A phenylalanine on one of the target's strands stood out at this site, an aromatic ring among charged and small aliphatic neighbours. The target was a translation elongation factor EFTu-like domain-containing protein from Actinoallomurus, possibly just one domain of it, and the binder was a 90-residue minibinder. All structures were predicted, and the binding outcomes came from scoring their interfaces, not from measurement.

Target sequence: MSTHDFHFVVERVFGIAGRGTVAVGTLVSGQVTSGDTVCLHTDAGIVRVDDVWVELTGAGTDRLALLFRGLTKEDLLPGTIVRSCRD

Starting binder: SNKDYVISFDENGNAHYFQGEPGPVLIIDPKEKKLRAKKDGEEEEVEGVDIEELKKLAIKSIKELLKNDKKLSRKQRRKLRRLIRVLKRL

The predicted pose of the binder on its target:
Amino acid sequence: MSTHDFHFVVERVFGIAGRGTVAVGTLVSGQVTSGDTVCLHTDAGIVRVDDVWVELTGAGTDRLALLFRGLTKEDLLPGTIVRSCRD
Amino acid sequence: SNKDYVISFDENGNAHYFQGEPGPVLIIDPKEKKLRAKKDGEEEEVEGVDIEELKKLAIKSIKELLKNDKKLSRKQRRKLRRLIRVLKRL
């Protein structure tokens, strides 16, 4: 599944011991599917993250929750932009 | 009310329920029929958590999700309904 034009803004971040870090925020455009690779746009640069999973979150057509298995809360800050990766 | 909740199922089939702000995570074990509360990111249970209030919020959130989310699979719906049954019994 192509993730071109995916754009998500992290607003809140939660840790789950033994599982990873969940980011909840606004889906600005595009779509993402569990198992996809995405790119985090951070102050230190672009970070490629594989195997992102879509979690269940509250009612809201523009809300999205993503689980990042390999990251801690310290790796994800509110305001982080998550996008499709360039091929 | 806080609409930014998350429900995450782990590999053991336990559900992790988060309320919007950083705070206690309710862990629902449907097999053992147990509820636990942990601080987010921690392994140890926390003291002083109002588990009954978290339980009520989780039930409300799951019911809202079942009512409003058109993209839930049949498998996801079954898991969520089971969680409600367990929560109501505990």

In the starting model, the binder's first strand paired with the backbone of target L56, while its second strand lay against target F14 and I16. Each round made one substitution in the template, the best design up to that point.

In the first round, Y5→F left predicted binding about the same. In this binder loop, either ring packed on target T57 and G58 and the backbone hydrogen-bonded to T57, although a backbone bond to G58 was lost. The tyrosine hydroxyl appeared dispensable, but the template kept Y5.

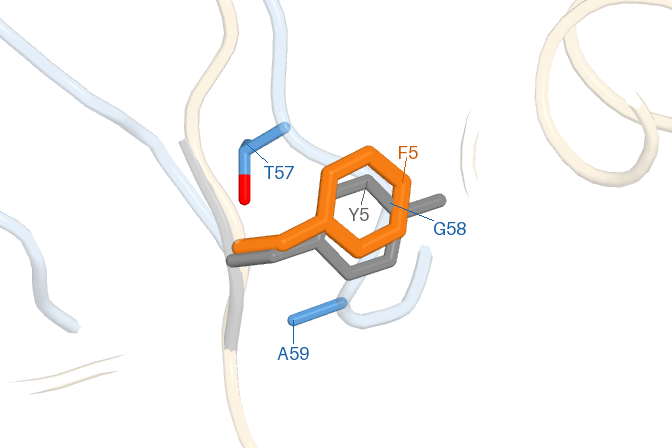
Binder Y5→F beside target T57, G58 and A59, with the old side chain in gray, the new one in orange and target residues in blue. Dashes in these pictures mark polar contacts in a single prediction; some don't hold up in repeat predictions, and the text doesn't count them.

G20→L was predicted to bind more weakly. The loop glycine had only grazed target R12, whereas leucine packed on R12 and V24. Elsewhere, the backbone hydrogen bond between binder G41 and target G15 disappeared, so the added bulk may have shifted how the binder sat.

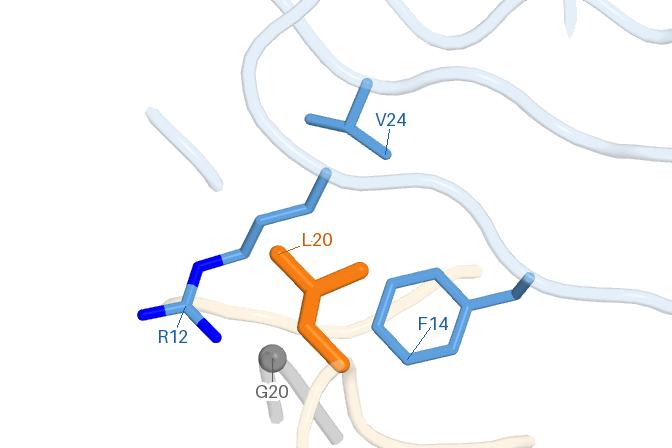
Binder G20→L with target R12, F14 and V24.

P22→A scored level with the template. Neither residue made steady contact with the target from this loop, and the proline's rigidity did not seem to matter.

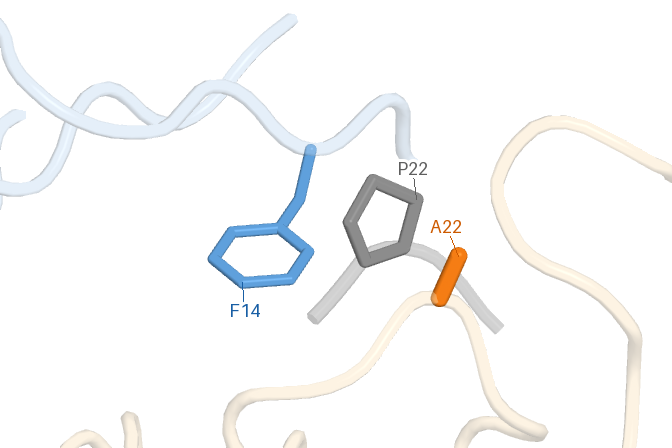
Binder P22→A with target F14.

The binder substitution E11→Y was expected to give a far weaker binder. The loop glutamate had formed a salt bridge with target R69, and with tyrosine the complex could not be modelled reliably. Losing the charge or adding a bulky ring might have been responsible, but there were no dependable contacts to distinguish the two.

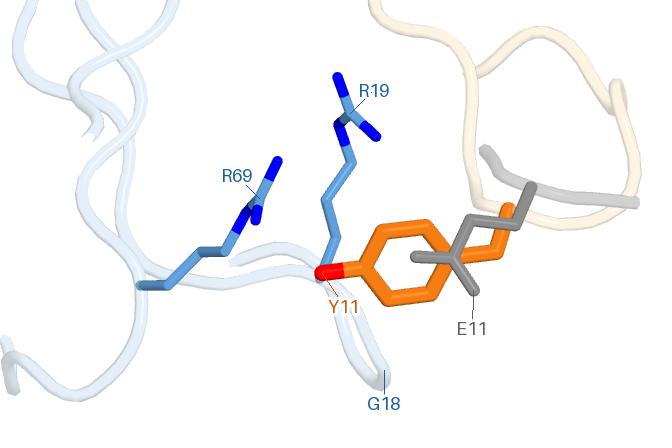
Binder E11→Y with target G18, R19 and R69.

L65→F, in the binder's first helix, was inferior by the score. Leucine packed on target L56, and phenylalanine extended that contact to T57 and G58. The bond from binder G41 to target G15 was lost again, which suggested that the ring was accommodated at the expense of the fit elsewhere.

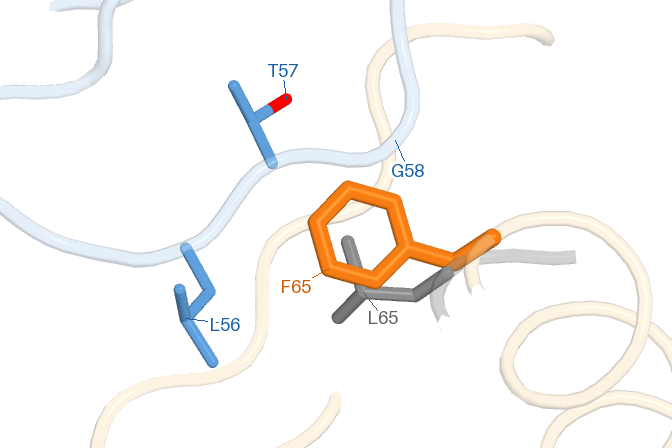
Binder L65→F with target L56, T57 and G58.

D4→T was predicted to diminish binding. From the binder's N-terminal loop, aspartate had made salt bridges to target R12 and R63. Threonine hydrogen-bonded to R12 and packed on target V24 and A59, but a neutral side chain probably compensated poorly for an acid between arginines. Binder G41 also lost its bond to G15.

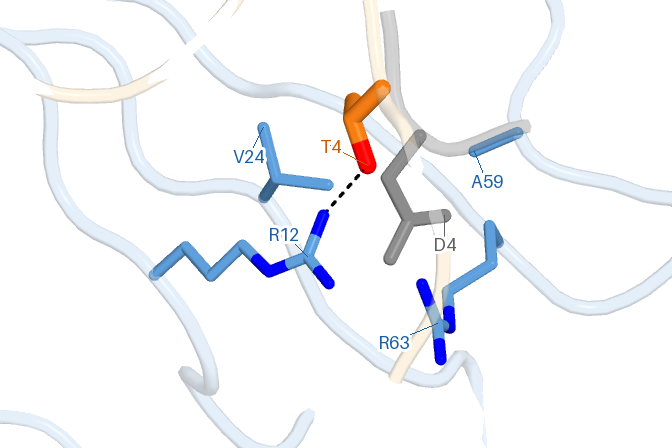
Binder D4→T with target R12, V24, A59 and R63.

Y5→T scored below the template. Threonine preserved the backbone hydrogen bonds to target T57 and G58 but no longer packed on them, and binder G41 let go of target G15. Since phenylalanine had been tolerated, the ring's broad surface was probably the useful part of this residue.

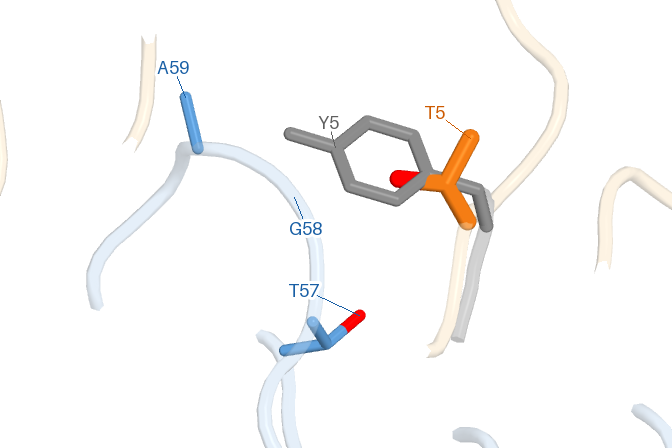
Binder Y5→T with target T57, G58 and A59.

H16→A, on the binder's second strand, was predicted to bind more tightly and became the template. Alanine still packed on target I16. Nearby, binder D10 now packed on target R19, binder F18 reached target V22, and the backbone hydrogen bond to R19 passed from binder F9 to S8. The smaller side chain may have let these surfaces settle together.

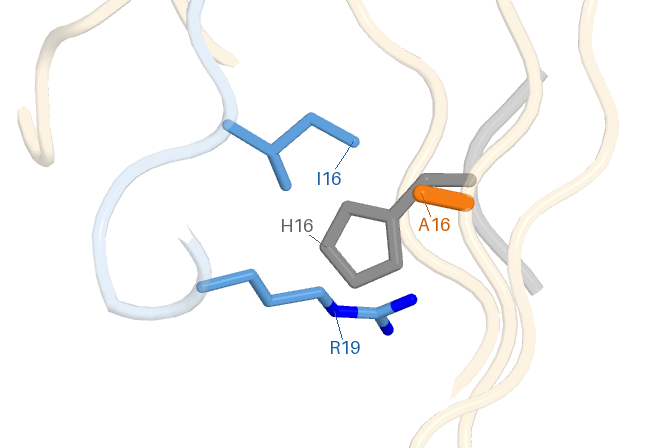
Binder H16→A with target I16 and R19.

E43→D made no appreciable difference to the score. The loop glutamate had rested on target A17, which the shorter aspartate hardly reached, so this contact seemed to contribute little.

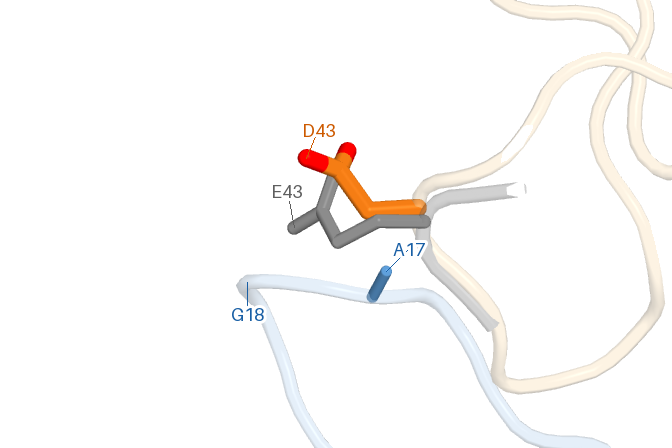
Binder E43→D with target A17 and G18.

With N2→E, predicted binding was essentially unchanged. Asparagine near the binder's N-terminus had no lasting target contact, and glutamate only brushed target R12. An acid merely in the vicinity of an arginine brought no evident benefit.

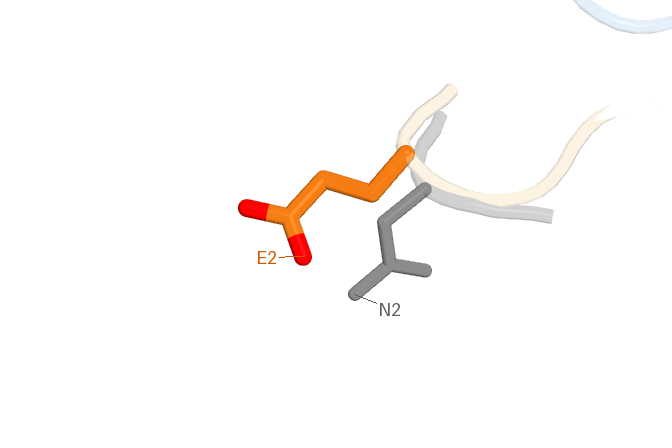
Binder N2→E, with no target residue close enough to be drawn.

A16→V scored far below the template. Valine still packed on target I16, but binder S8 lost its backbone bond to target R19, D40 its packing on target K73, and G41 its bond to target G15. With alanine preferred over both histidine and valine, space here appeared limited, and branching close to the backbone may have been especially awkward.

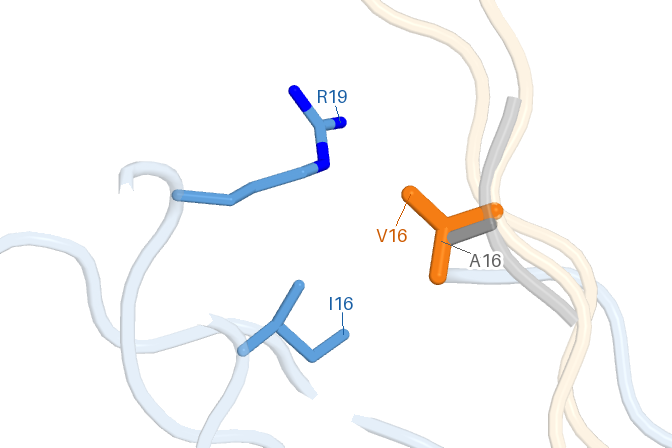
Binder A16→V with target I16 and R19.

D40→G was expected to be a much weaker binder. This loop aspartate had hydrogen-bonded to the backbone of target G15, packed on target K73 and formed a salt bridge with it. Glycine held none of these contacts, and neighbouring binder G41 lost its own bond to G15. The carboxylate apparently anchored the loop.

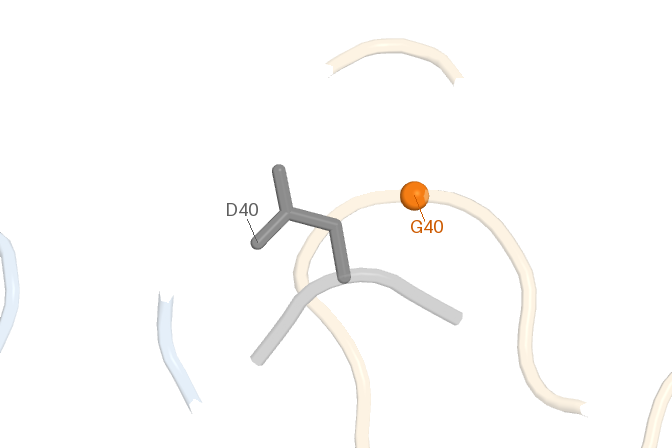
Binder D40→G, with the old binder laid onto the new pose and no target residue close enough to be drawn.

D40→A was also predicted to bind more weakly, though by a smaller margin. Alanine made only glancing contact with target G15, and a methyl group could supply neither the hydrogen bond nor the charge for K73. Binder G41 kept its backbone bond, perhaps because alanine left the loop less flexible than glycine had.

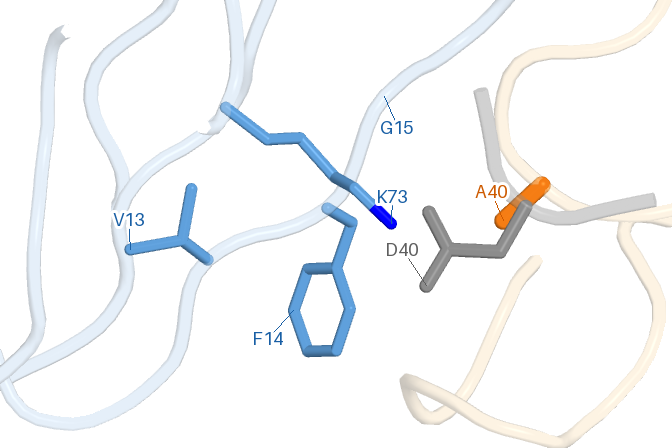
Binder D40→A with target V13, F14, G15 and K73.

In the next round, G41→E was inferior to the template by the score. Glycine's backbone hydrogen bond to target G15 gave way to faint contacts with G15 and A17. The close approach of the two backbones probably depended on having no side chain at this loop position.

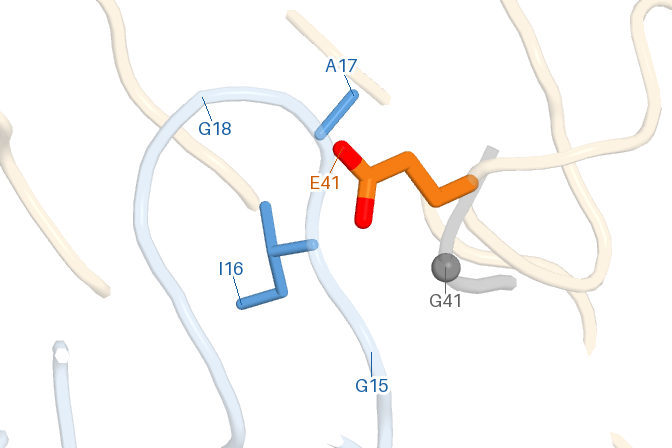
Binder G41→E with target G15, I16, A17 and G18.

K38→V scored on a par with the template. This position on the binder's fourth strand had no steady target contact with either residue, which was consistent with the lack of effect.

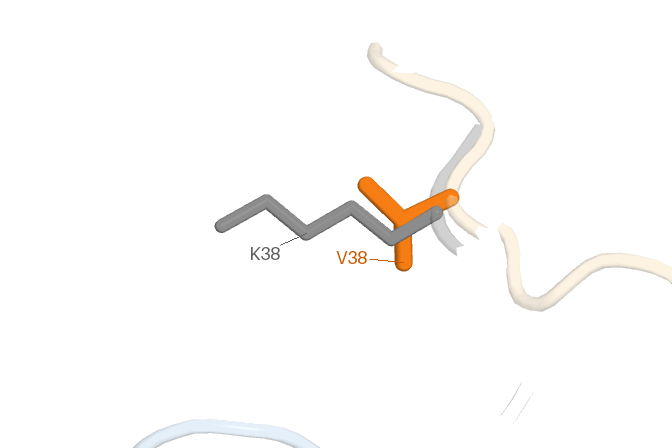
Binder K38→V, with no target residue close enough to be drawn.

F18→Y was predicted to boost binding and was carried forward with A16 as the new template. On the binder's second strand, phenylalanine had packed on target F14, I16 and V22, whereas tyrosine packed on R12 and F14. Binder V6 and V25 also came to rest on F14. The hydroxyl may have favored a ring position nearer the polar arginine and allowed closer packing around F14, although no hydrogen bond from it was identified.

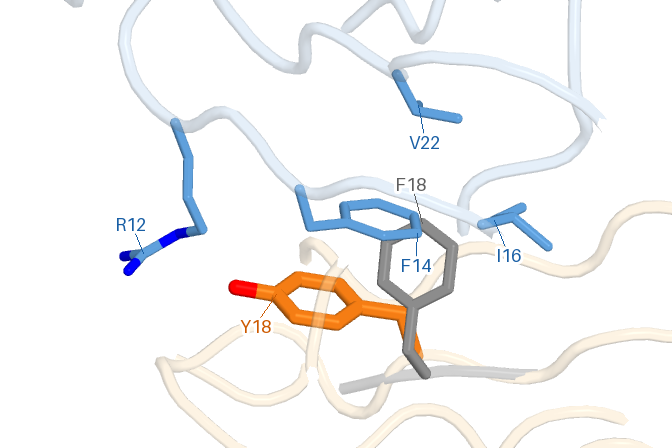
Binder F18→Y with target R12, F14, I16 and V22.

D40→L was predicted to diminish binding greatly. Leucine retained the packing on target F14 that aspartate had in this template, but lost the hydrogen bond to G15 and all contact with K73. Binder V6 also came off F14, and A16 came off target I16. Together with glycine and alanine, this suggested that the position needed aspartate's polar chemistry, which hydrophobic bulk could not replace.

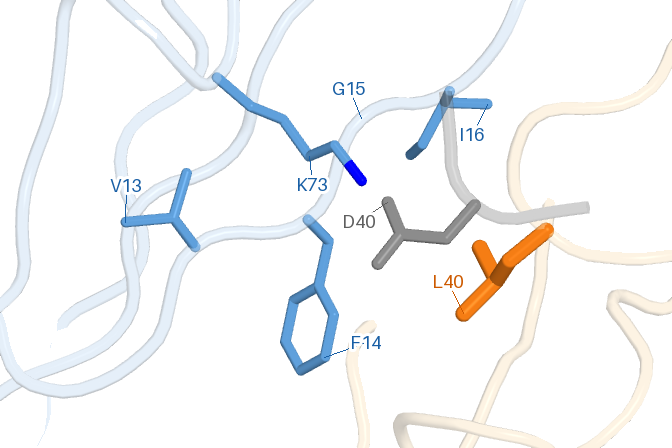
Binder D40→L with target V13, F14, G15, I16 and K73.

E64→F neither raised nor lowered the score appreciably. Glutamate in the binder's first helix had no persistent target contact, and the ring only skimmed target G58, apparently too lightly to help.

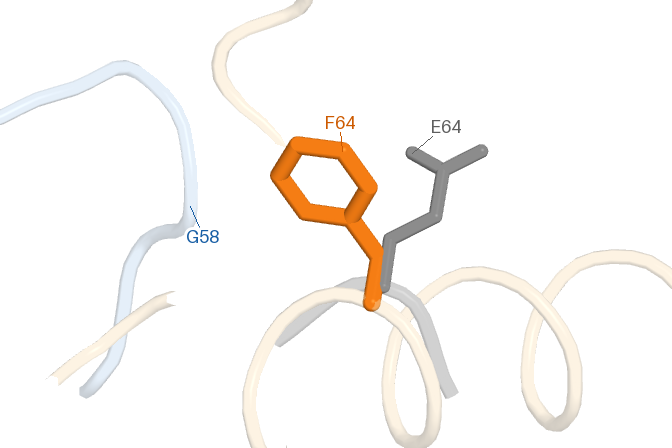
Binder E64→F with target G58.

Y18→M was expected to be a weaker binder than the template. Methionine packed on target F14 and I16 but left R12, and binder V25 lost its contact with F14. Both methionine and the original phenylalanine leaned toward I16, so tyrosine's advantage may have lain in spanning R12 and F14.

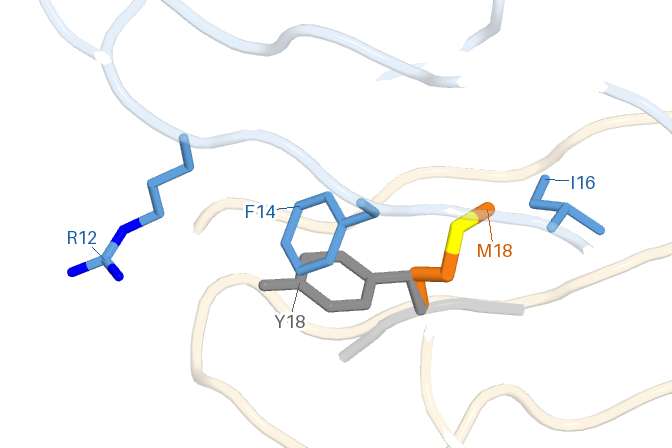
Binder Y18→M with target R12, F14 and I16.

The best design overall carried H16→A and F18→Y. It scored far above the starting binder, and its interface was predicted with confidence.

Final binder: SNKDYVISFDENGNAAYYQGEPGPVLIIDPKEKKLRAKKDGEEEEVEGVDIEELKKLAIKSIKELLKNDKKLSRKQRRKLRRLIRVLKRL

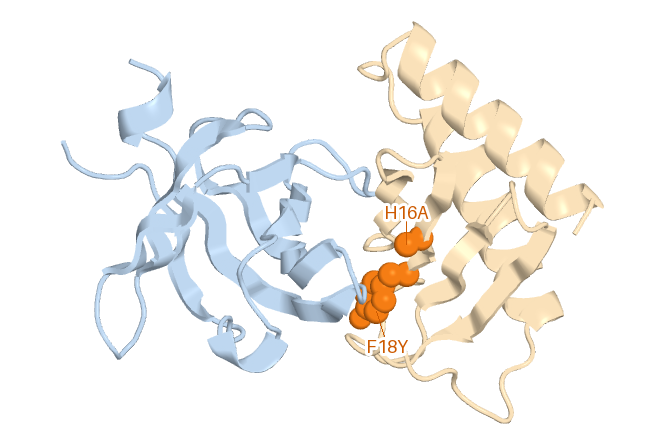
The whole final complex, with the target in pale blue, the binder in pale orange and the side chains that differ from the start as orange spheres.

The predictions favored a binder that packed closely around target F14 and secured the polar groups on either side. Tyrosine at binder position 18 suited target R12 and F14, with binder V6 and V25 adding nonpolar surface, and a small alanine at 16 suited target I16. Aspartate at 40 served target K73 and the backbone of G15, and glycine at 41 allowed its own backbone bond to G15. Acids were preferred at binder position 4, facing target R63, and at 11, near target R69, although each was compared with only one alternative and the E11 salt bridge was not a steady feature of later models.

Along target L56 to G58, the predictions favored an aromatic ring at binder position 5 and leucine over phenylalanine at 65. The backbone pairing of binder I7 with target L56, and the polar contacts of binder S8 and D10 with target R19, also carried the final interface but were not tested by substitution. Binder positions 2, 22, 38, 43 and 64 were indifferent to the changes tried. The changes to avoid, by these predictions, were removing the acids at 4, 11 or 40, giving up the rings at 5 or 18, and adding bulk at 16, 20, 41 or 65, where a larger side chain tended to cost the backbone bond to target G15.